The target was a DUF35 domain-containing protein from Desulfobacula.

Target sequence: MTKKKKNLFQMDLIKNKYHIFNPENAKKKGYYPRELLQMIEELPNFEKEFNIEVGEIYTVRAFFAISKPINNEVGYQSGFLDVKLIMNESENFIGEVITELPPMFVLKKGSKIKLKKRDLLYKPNYK

Starting minibinder: DYKELFEKVKKVFKEKDEEGLKELKEWAIKYKEENRFFPPNYTIDEIFFLDYISIVIMRYFQN

Predicted complex (target, then binder):
Amino acid sequence: MTKKKKNLFQMDLIKNKYHIFNPENAKKKGYYPRELLQMIEELPNFEKEFNIEVGEIYTVRAFFAISKPINNEVGYQSGFLDVKLIMNESENFIGEVITELPPMFVLKKGSKIKLKKRDLLYKPNYK
Amino acid sequence: DYKELFEKVKKVFKEKDEEGLKELKEWAIKYKEENRFFPPNYTIDEIFFLDYISIVIMRYFQN
Repeated sequence: MTKKKKNLFQMDLIKNKYHIFNPENAKKKGYYPRELLQMIEELPNFEKEFNIEVGEIYTVRAFFAISKPINNEVGYQSGFLDVKLIMNESENFIGEVITELPPMFVLKKGSKIKLKKRDLLYKPNYK
Repeated sequence: DYKELFEKVKKVFKEKDEEGLKELKEWAIKYKEENRFFPPNYTIDEIFFLDYISIVIMRYFQN
């Protein structure tokens, strides 16, 4: 990730205290260095849309700010969250976090977050 | 080493190696669990790359 694109990621994290990672958006924003972008483009492309259904559980990737900004940078933690879709609002979904989170994070189990379709990474592997 | 993982993933999918696919699925599940809520041992670029690989693998098994 270039220095300019790294700063954009940090600004989003500072503004919202958390950031939901979306690989397609990350490609468009240039978060992938050129070498890594070339590598991931050699992989098979499973662009098939899976069915999005209210009541189903999906995995998302979140980054959390854990410190105050210093030189426009903030310390962060990352995590995979499982969310239950509880509402569909046009282009957006409302997901309820079902994963237990450490108490220092701005989100907790039960938090409702707005999600775009591409934020939904995959269904978790429940048996 | 993520380059070794990348070459393995590329080969396994190209050859449709069923045992390799099972191993990759197990890796992706473990990757999610290991990165659930602790500080990553990875750089942000490695996280973005490994995340992408894990997503490709998990989506393969859901289609």

Every structure and outcome described here came from a model's prediction, and none from an experiment.

## Candidate 1: R36Y and P40S

With R36Y and P40S, the binder scored level with the template, the best design so far and at this point the starting one. In helix 2, binder R36 had made a salt bridge to target D82 and a backbone hydrogen bond to target F80. Tyrosine lost both, while loop position 40 had no lasting contact either way. Those bonds seemed dispensable here, but neither edit was kept.

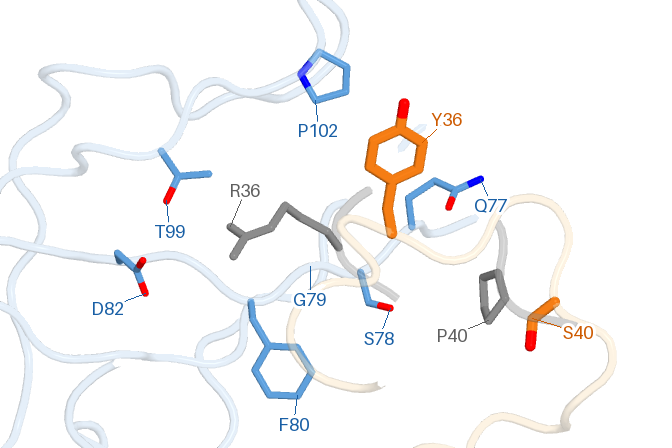
R36Y and P40S, with old side chains in gray, new ones in orange, and target residues including F80 and D82 in blue. Each close-up shows one of several predicted models, with close polar atoms joined by dashes; the description keeps to bonds found in a majority of the models.

## Candidate 2: P39Q

The loop edit P39Q was predicted to be tolerated, leaving the template unchanged. Proline had rested against target Q77, and glutamine lay against the neighbouring Y76 instead. The start of binder helix 3 also let go of target M1, at no evident cost.

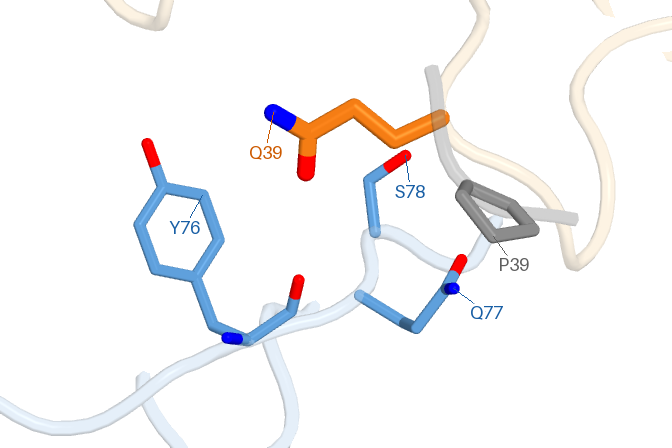
P39Q beside target Y76, Q77 and S78.

## Candidate 3: V9I

V9I, in helix 1, scored below the template and was dropped. Both side chains touched target L43, though elsewhere binder F48 lost target F9. The extra methyl group may have crowded a snug site, but the contacts offered no clear explanation.

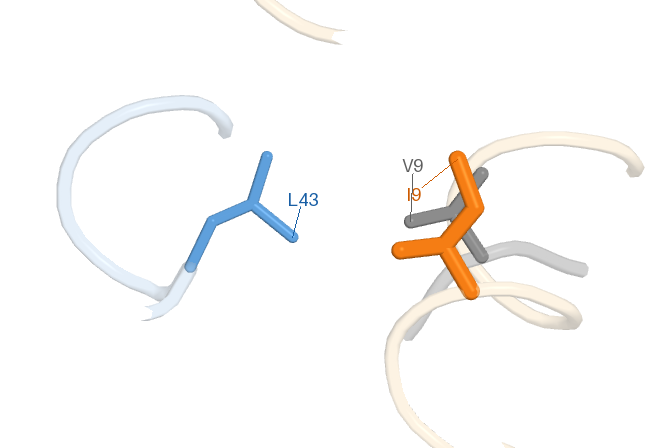
V9I next to target L43.

## Candidate 4: K32N and R59N

Together, K32N and R59N were predicted to be severely damaging and were discarded. Binder K32, in helix 2, had bonded to target T59 and D82; asparagine exchanged those links for a hydrogen bond to target Y122. In helix 3, binder N59 kept arginine's bond to the backbone of target L121 and touched target F46. Two long, positive side chains had gone at once, so neither could be blamed alone.

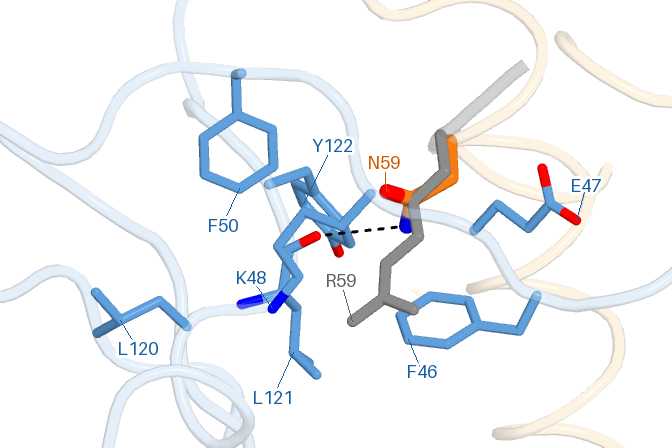
R59N with target F46, F50, L120 and L121.

## Candidate 5: K32E and I55E

The pair K32E and I55E scored about even with the template, which stayed. Binder E32 still lay against target F80 and Y122, but brought a negative charge close to target D82. In helix 3, binder E55 gave up target P23 and formed a salt bridge with target R118. A gain may have offset a loss, or both may have mattered little.

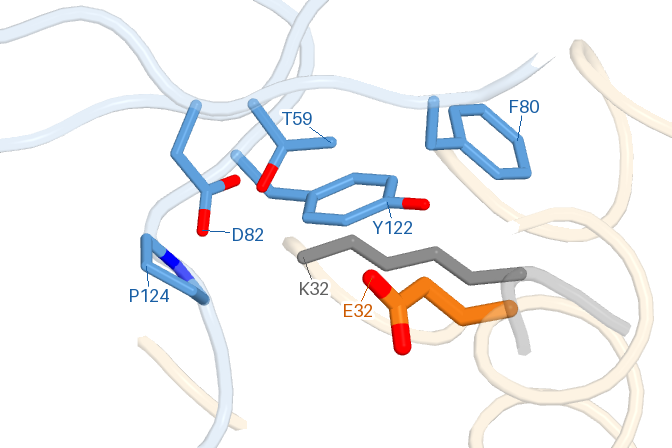
K32E among target T59, F80, D82 and Y122.

## Candidate 6: F37L and P40N

F37L with P40N was predicted to be tolerated, though it was not carried forward. The ring of binder F37 had covered target T99 and L101, a patch that the smaller leucine only grazed. Binder position 40 again found no stable partner. Meanwhile, binder F38 picked up target F105, perhaps compensating for its neighbour.

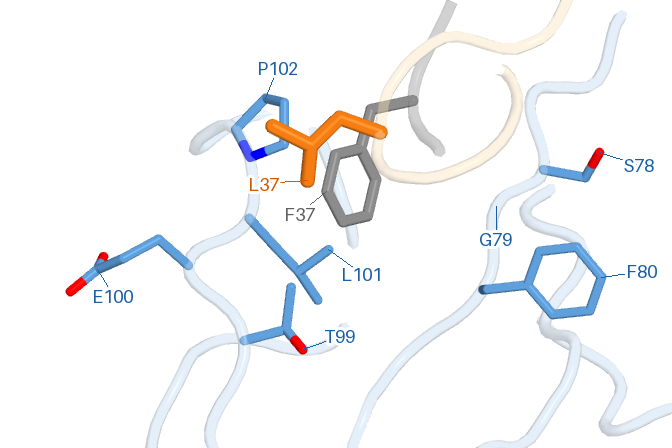
F37L near target T99, E100 and L101.

## Candidate 7: R36Q and Y60S

Combining R36Q and Y60S gave a candidate that scored on a par with the template and did not replace it. Binder Q36 preserved the backbone pairing with target F80 but, being neutral, lost the salt bridge to target D82. Near the end of helix 3, serine fell short of target F46, which tyrosine had reached. Neither lost contact appeared essential in this setting.

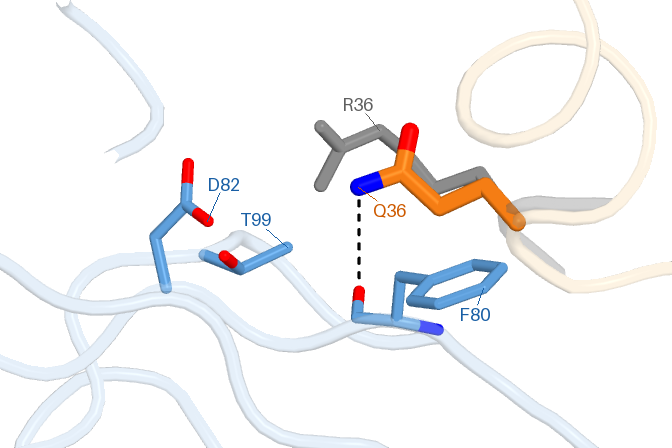
R36Q with target F80, D82 and T99.

## Candidate 8: Y2F and F49L

Y2F and F49L were predicted to be tolerated, and the template stood. Binder position 2 withdrew from target L36 and M39. In helix 3, binder L49 still covered both, although it no longer reached target I40. A smaller hydrophobic side chain apparently sufficed against this greasy stretch of target helix.

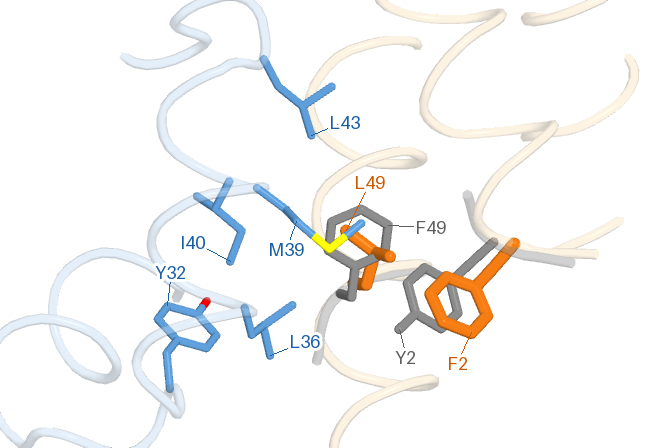
F49L and Y2F with target L36, M39 and I40.

## Candidate 9: D51A and V56G

Two helix 3 edits, D51A and V56G, scored below the template and were set aside. Alanine touched target F21 but could not replace aspartate's salt bridge to target R61. Glycine gave up most of valine's contact with target F46, and it also tends to destabilize helices. Either change could have caused the decline.

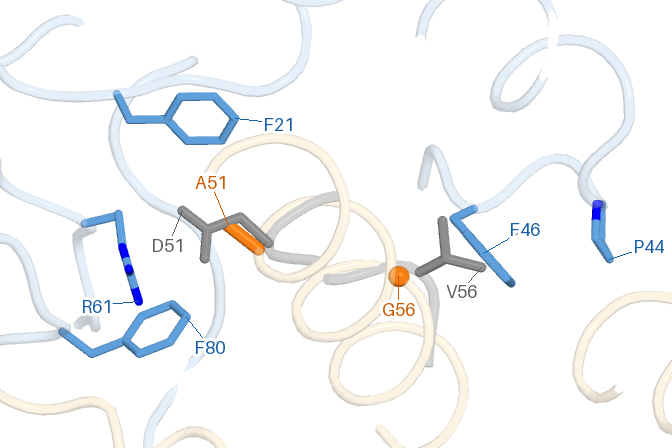
D51A and V56G with target F21, F46 and R61.

## Candidate 10: P39N

P39N scored much the same as the template and was not adopted. Asparagine lost proline's contact with target Q77 and made no durable one of its own. As with glutamine earlier, the result suggested that this loop position contributed little to the interface.

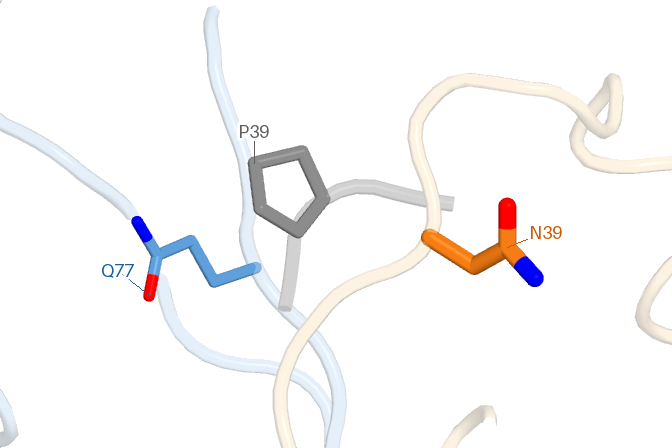
P39N alongside target Q77.

## Candidate 11: K32R and N63Q

K32R with N63Q was predicted to be advantageous, and this candidate became the template. Binder R32 retained lysine's hydrogen bond to target T59 and salt bridge to target D82, while binder R36 lost its own bridge to that aspartate. At the binder's C-terminus, the longer Q63 met target F46 and E49 in place of K48. The benefit could not be assigned to either edit alone.

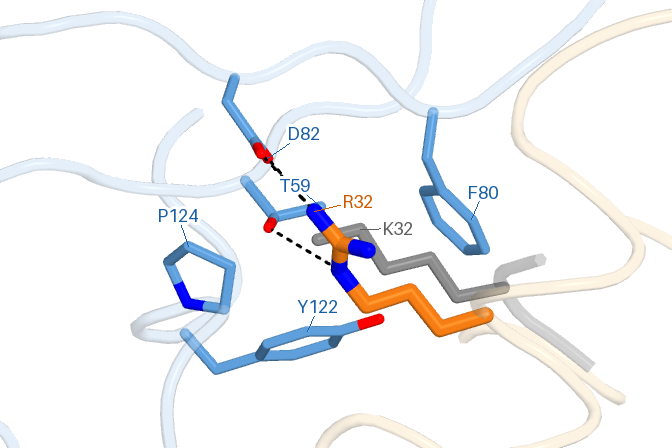
K32R amid target T59, F80, D82 and Y122.

## Candidate 12: R32D

The charge reversal R32D scored above the new template and took its place. Aspartate stayed against target F80 and Y122 and hydrogen-bonded to the latter. Binder R36, a helical turn away, took over the bonds to target T59 and D82. Plausibly the two arginines had competed for one site, and a short acidic residue let the remaining one settle in. An edit can thus act through its neighbours.

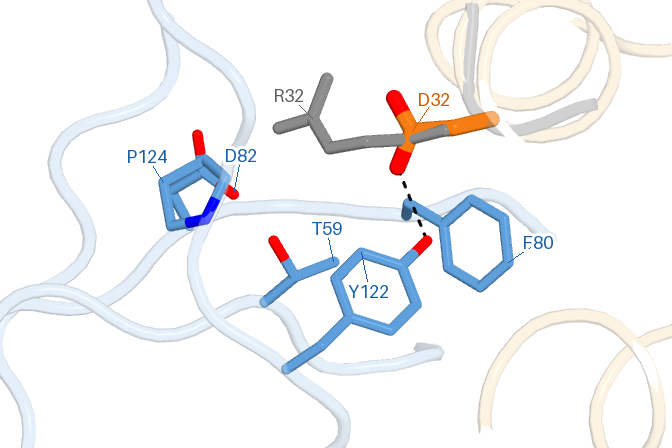
R32D with target T59, F80, D82 and Y122.

## Candidate 13: N35Q and R36M

N35Q and R36M, both in helix 2, were predicted to be damaging as a pair and were not retained. Binder Q35 still bonded to target R61, but its backbone partner shifted from target F80 to G79. Methionine, uncharged, lost the links to target T59 and D82. Binder R36 had been replaceable earlier, but may have mattered more once position 32 no longer served those residues.

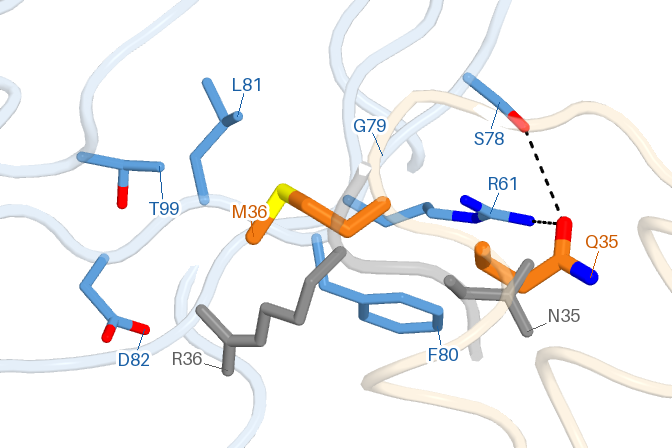
R36M and N35Q near target R61, G79, F80 and D82.

## Candidate 14: I44T and R59L

The candidate carrying I44T and R59L scored far below the template and went no further. Binder I44 had nestled among target M1, F9 and Y76; threonine offered only a hydrogen bond to that tyrosine. Binder R59 had bridged to target E24 and bonded to the backbone of target L120 and L121, which leucine's side chain cannot do. Both candidates lacking this arginine had fared very poorly, suggesting it mattered, though each carried a second edit.

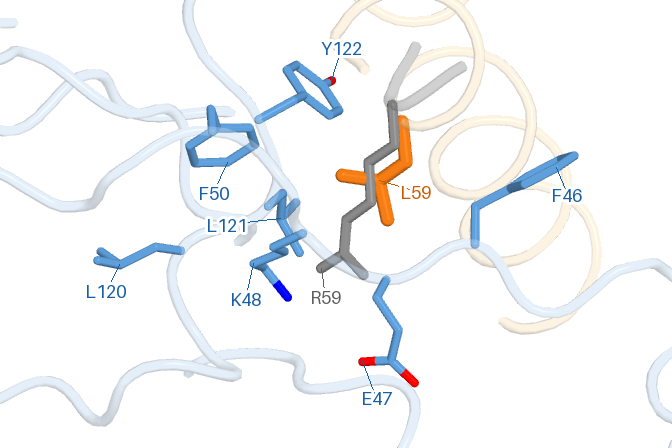
R59L with target K48, F50, L120 and L121.

## Candidate 15: K3H and P39L

K3H plus P39L was predicted to be tolerated, so the template remained. In helix 1, histidine traded lysine's salt bridge with target E35 for contact with target M39. Binder L39 merely brushed target Q77 and S78, fitting the loop position's earlier indifference to substitution.

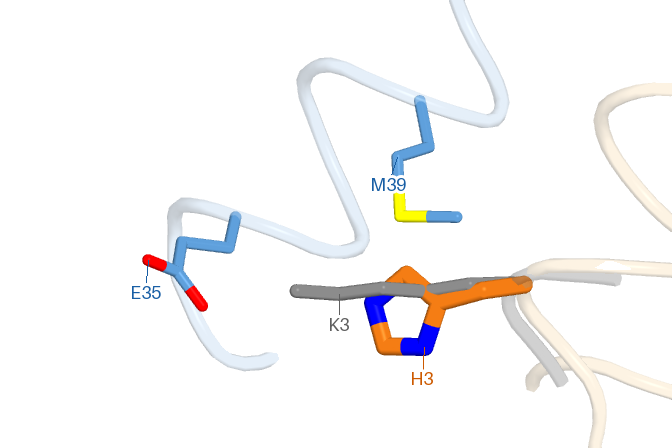
K3H beside target E35 and M39.

## Candidate 16: I29E

I29E scored level with the template and was left behind. In helix 2, isoleucine had hardly reached target N125, whereas glutamate hydrogen-bonded to it. A polar bond at the rim of an interface competes with water, which may explain the lack of benefit.

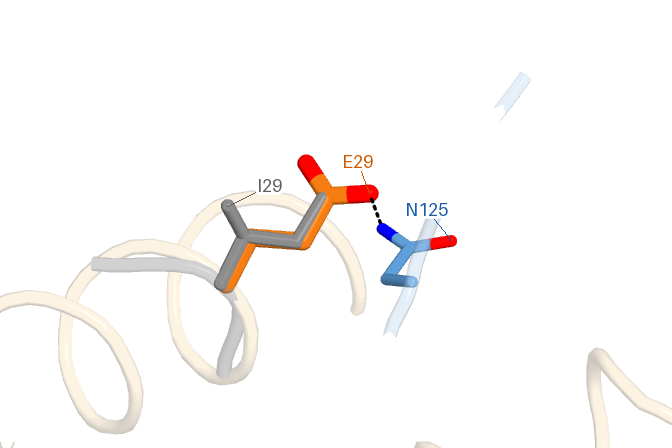
I29E next to target N125.

## Candidate 17: I53L and Q62L

The helix 3 edits I53L and Q62L were predicted to be strongly damaging, and both were rejected. Binder position 53 skimmed target L43 before and after. Binder Q62 had hydrogen-bonded to the backbone of target K123; leucine lost that bond and lay against target F50. Losing this polar anchor seemed the likelier cause, though I53L could have disturbed the binder's own packing.

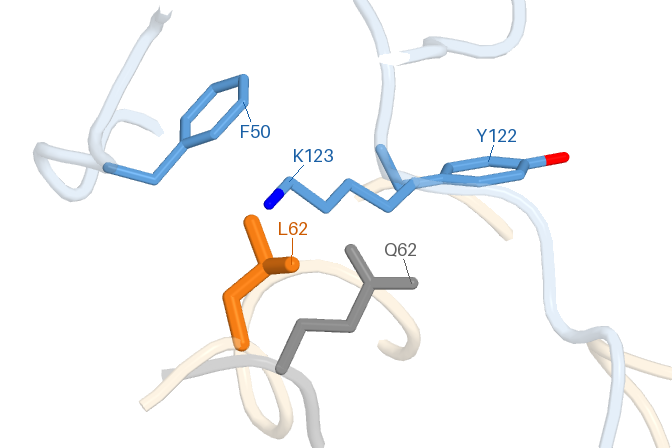
Q62L with target F50, Y122 and K123.

## Candidate 18: F6W and N35Q

F6W together with N35Q scored above the template, and both edits were kept. In helix 1, tryptophan preserved the contacts with target M39, E42 and L43 and added a hydrogen bond to that methionine's backbone, something phenylalanine's ring cannot supply. Binder Q35 maintained asparagine's bonds to target R61 and F80, while binder F38 left target P102 for F64, S78 and G79. The tryptophan bond was a plausible source of the gain, but neither edit was tested alone.

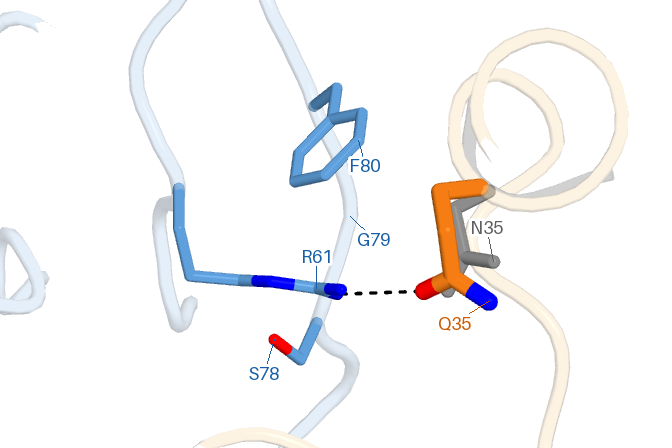
N35Q among target R61, S78, G79 and F80.

## The final design

Candidate 18 was the overall best. Carrying F6W, K32D, N35Q and N63Q relative to the starting minibinder, it scored far above that design, and its interface was predicted with confidence.

Final sequence: DYKELWEKVKKVFKEKDEEGLKELKEWAIKYDEEQRFFPPNYTIDEIFFLDYISIVIMRYFQQ

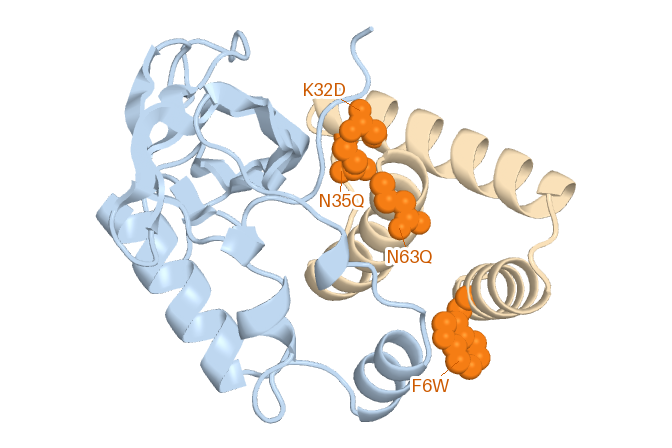
The final complex, with the target in pale blue, the binder in pale orange, and side chains that differ from the start as orange spheres.

## What this target wanted

The predictions favored a hydrophobic face with polar anchors around it. Binder W6, V9, F13, F49 and V56 covered the target stretch from L36 to F46, while binder I44, F48 and Y52 extended the nonpolar surface. Several of these positions were never varied.

In binder helix 2, the preferred combination was a short, acidic D32 at target Y122, an amide at position 35 facing target R61, and R36 reaching target T59 and D82. In helix 3, the predictions favored keeping acidic D51 opposite target R61, with the long hydrogen-bond donors R59 and Q62 holding the target backbone at L120, L121 and K123. Binder loop positions 39 and 40 accepted every replacement tried.

The predictions argued against isoleucine at binder position 9. On the less certain evidence of paired edits, they also disfavored shrinking binder I44 or V56, removing the charge of D51 or R59, making Q62 nonpolar, and giving up R36 once it alone engaged target D82.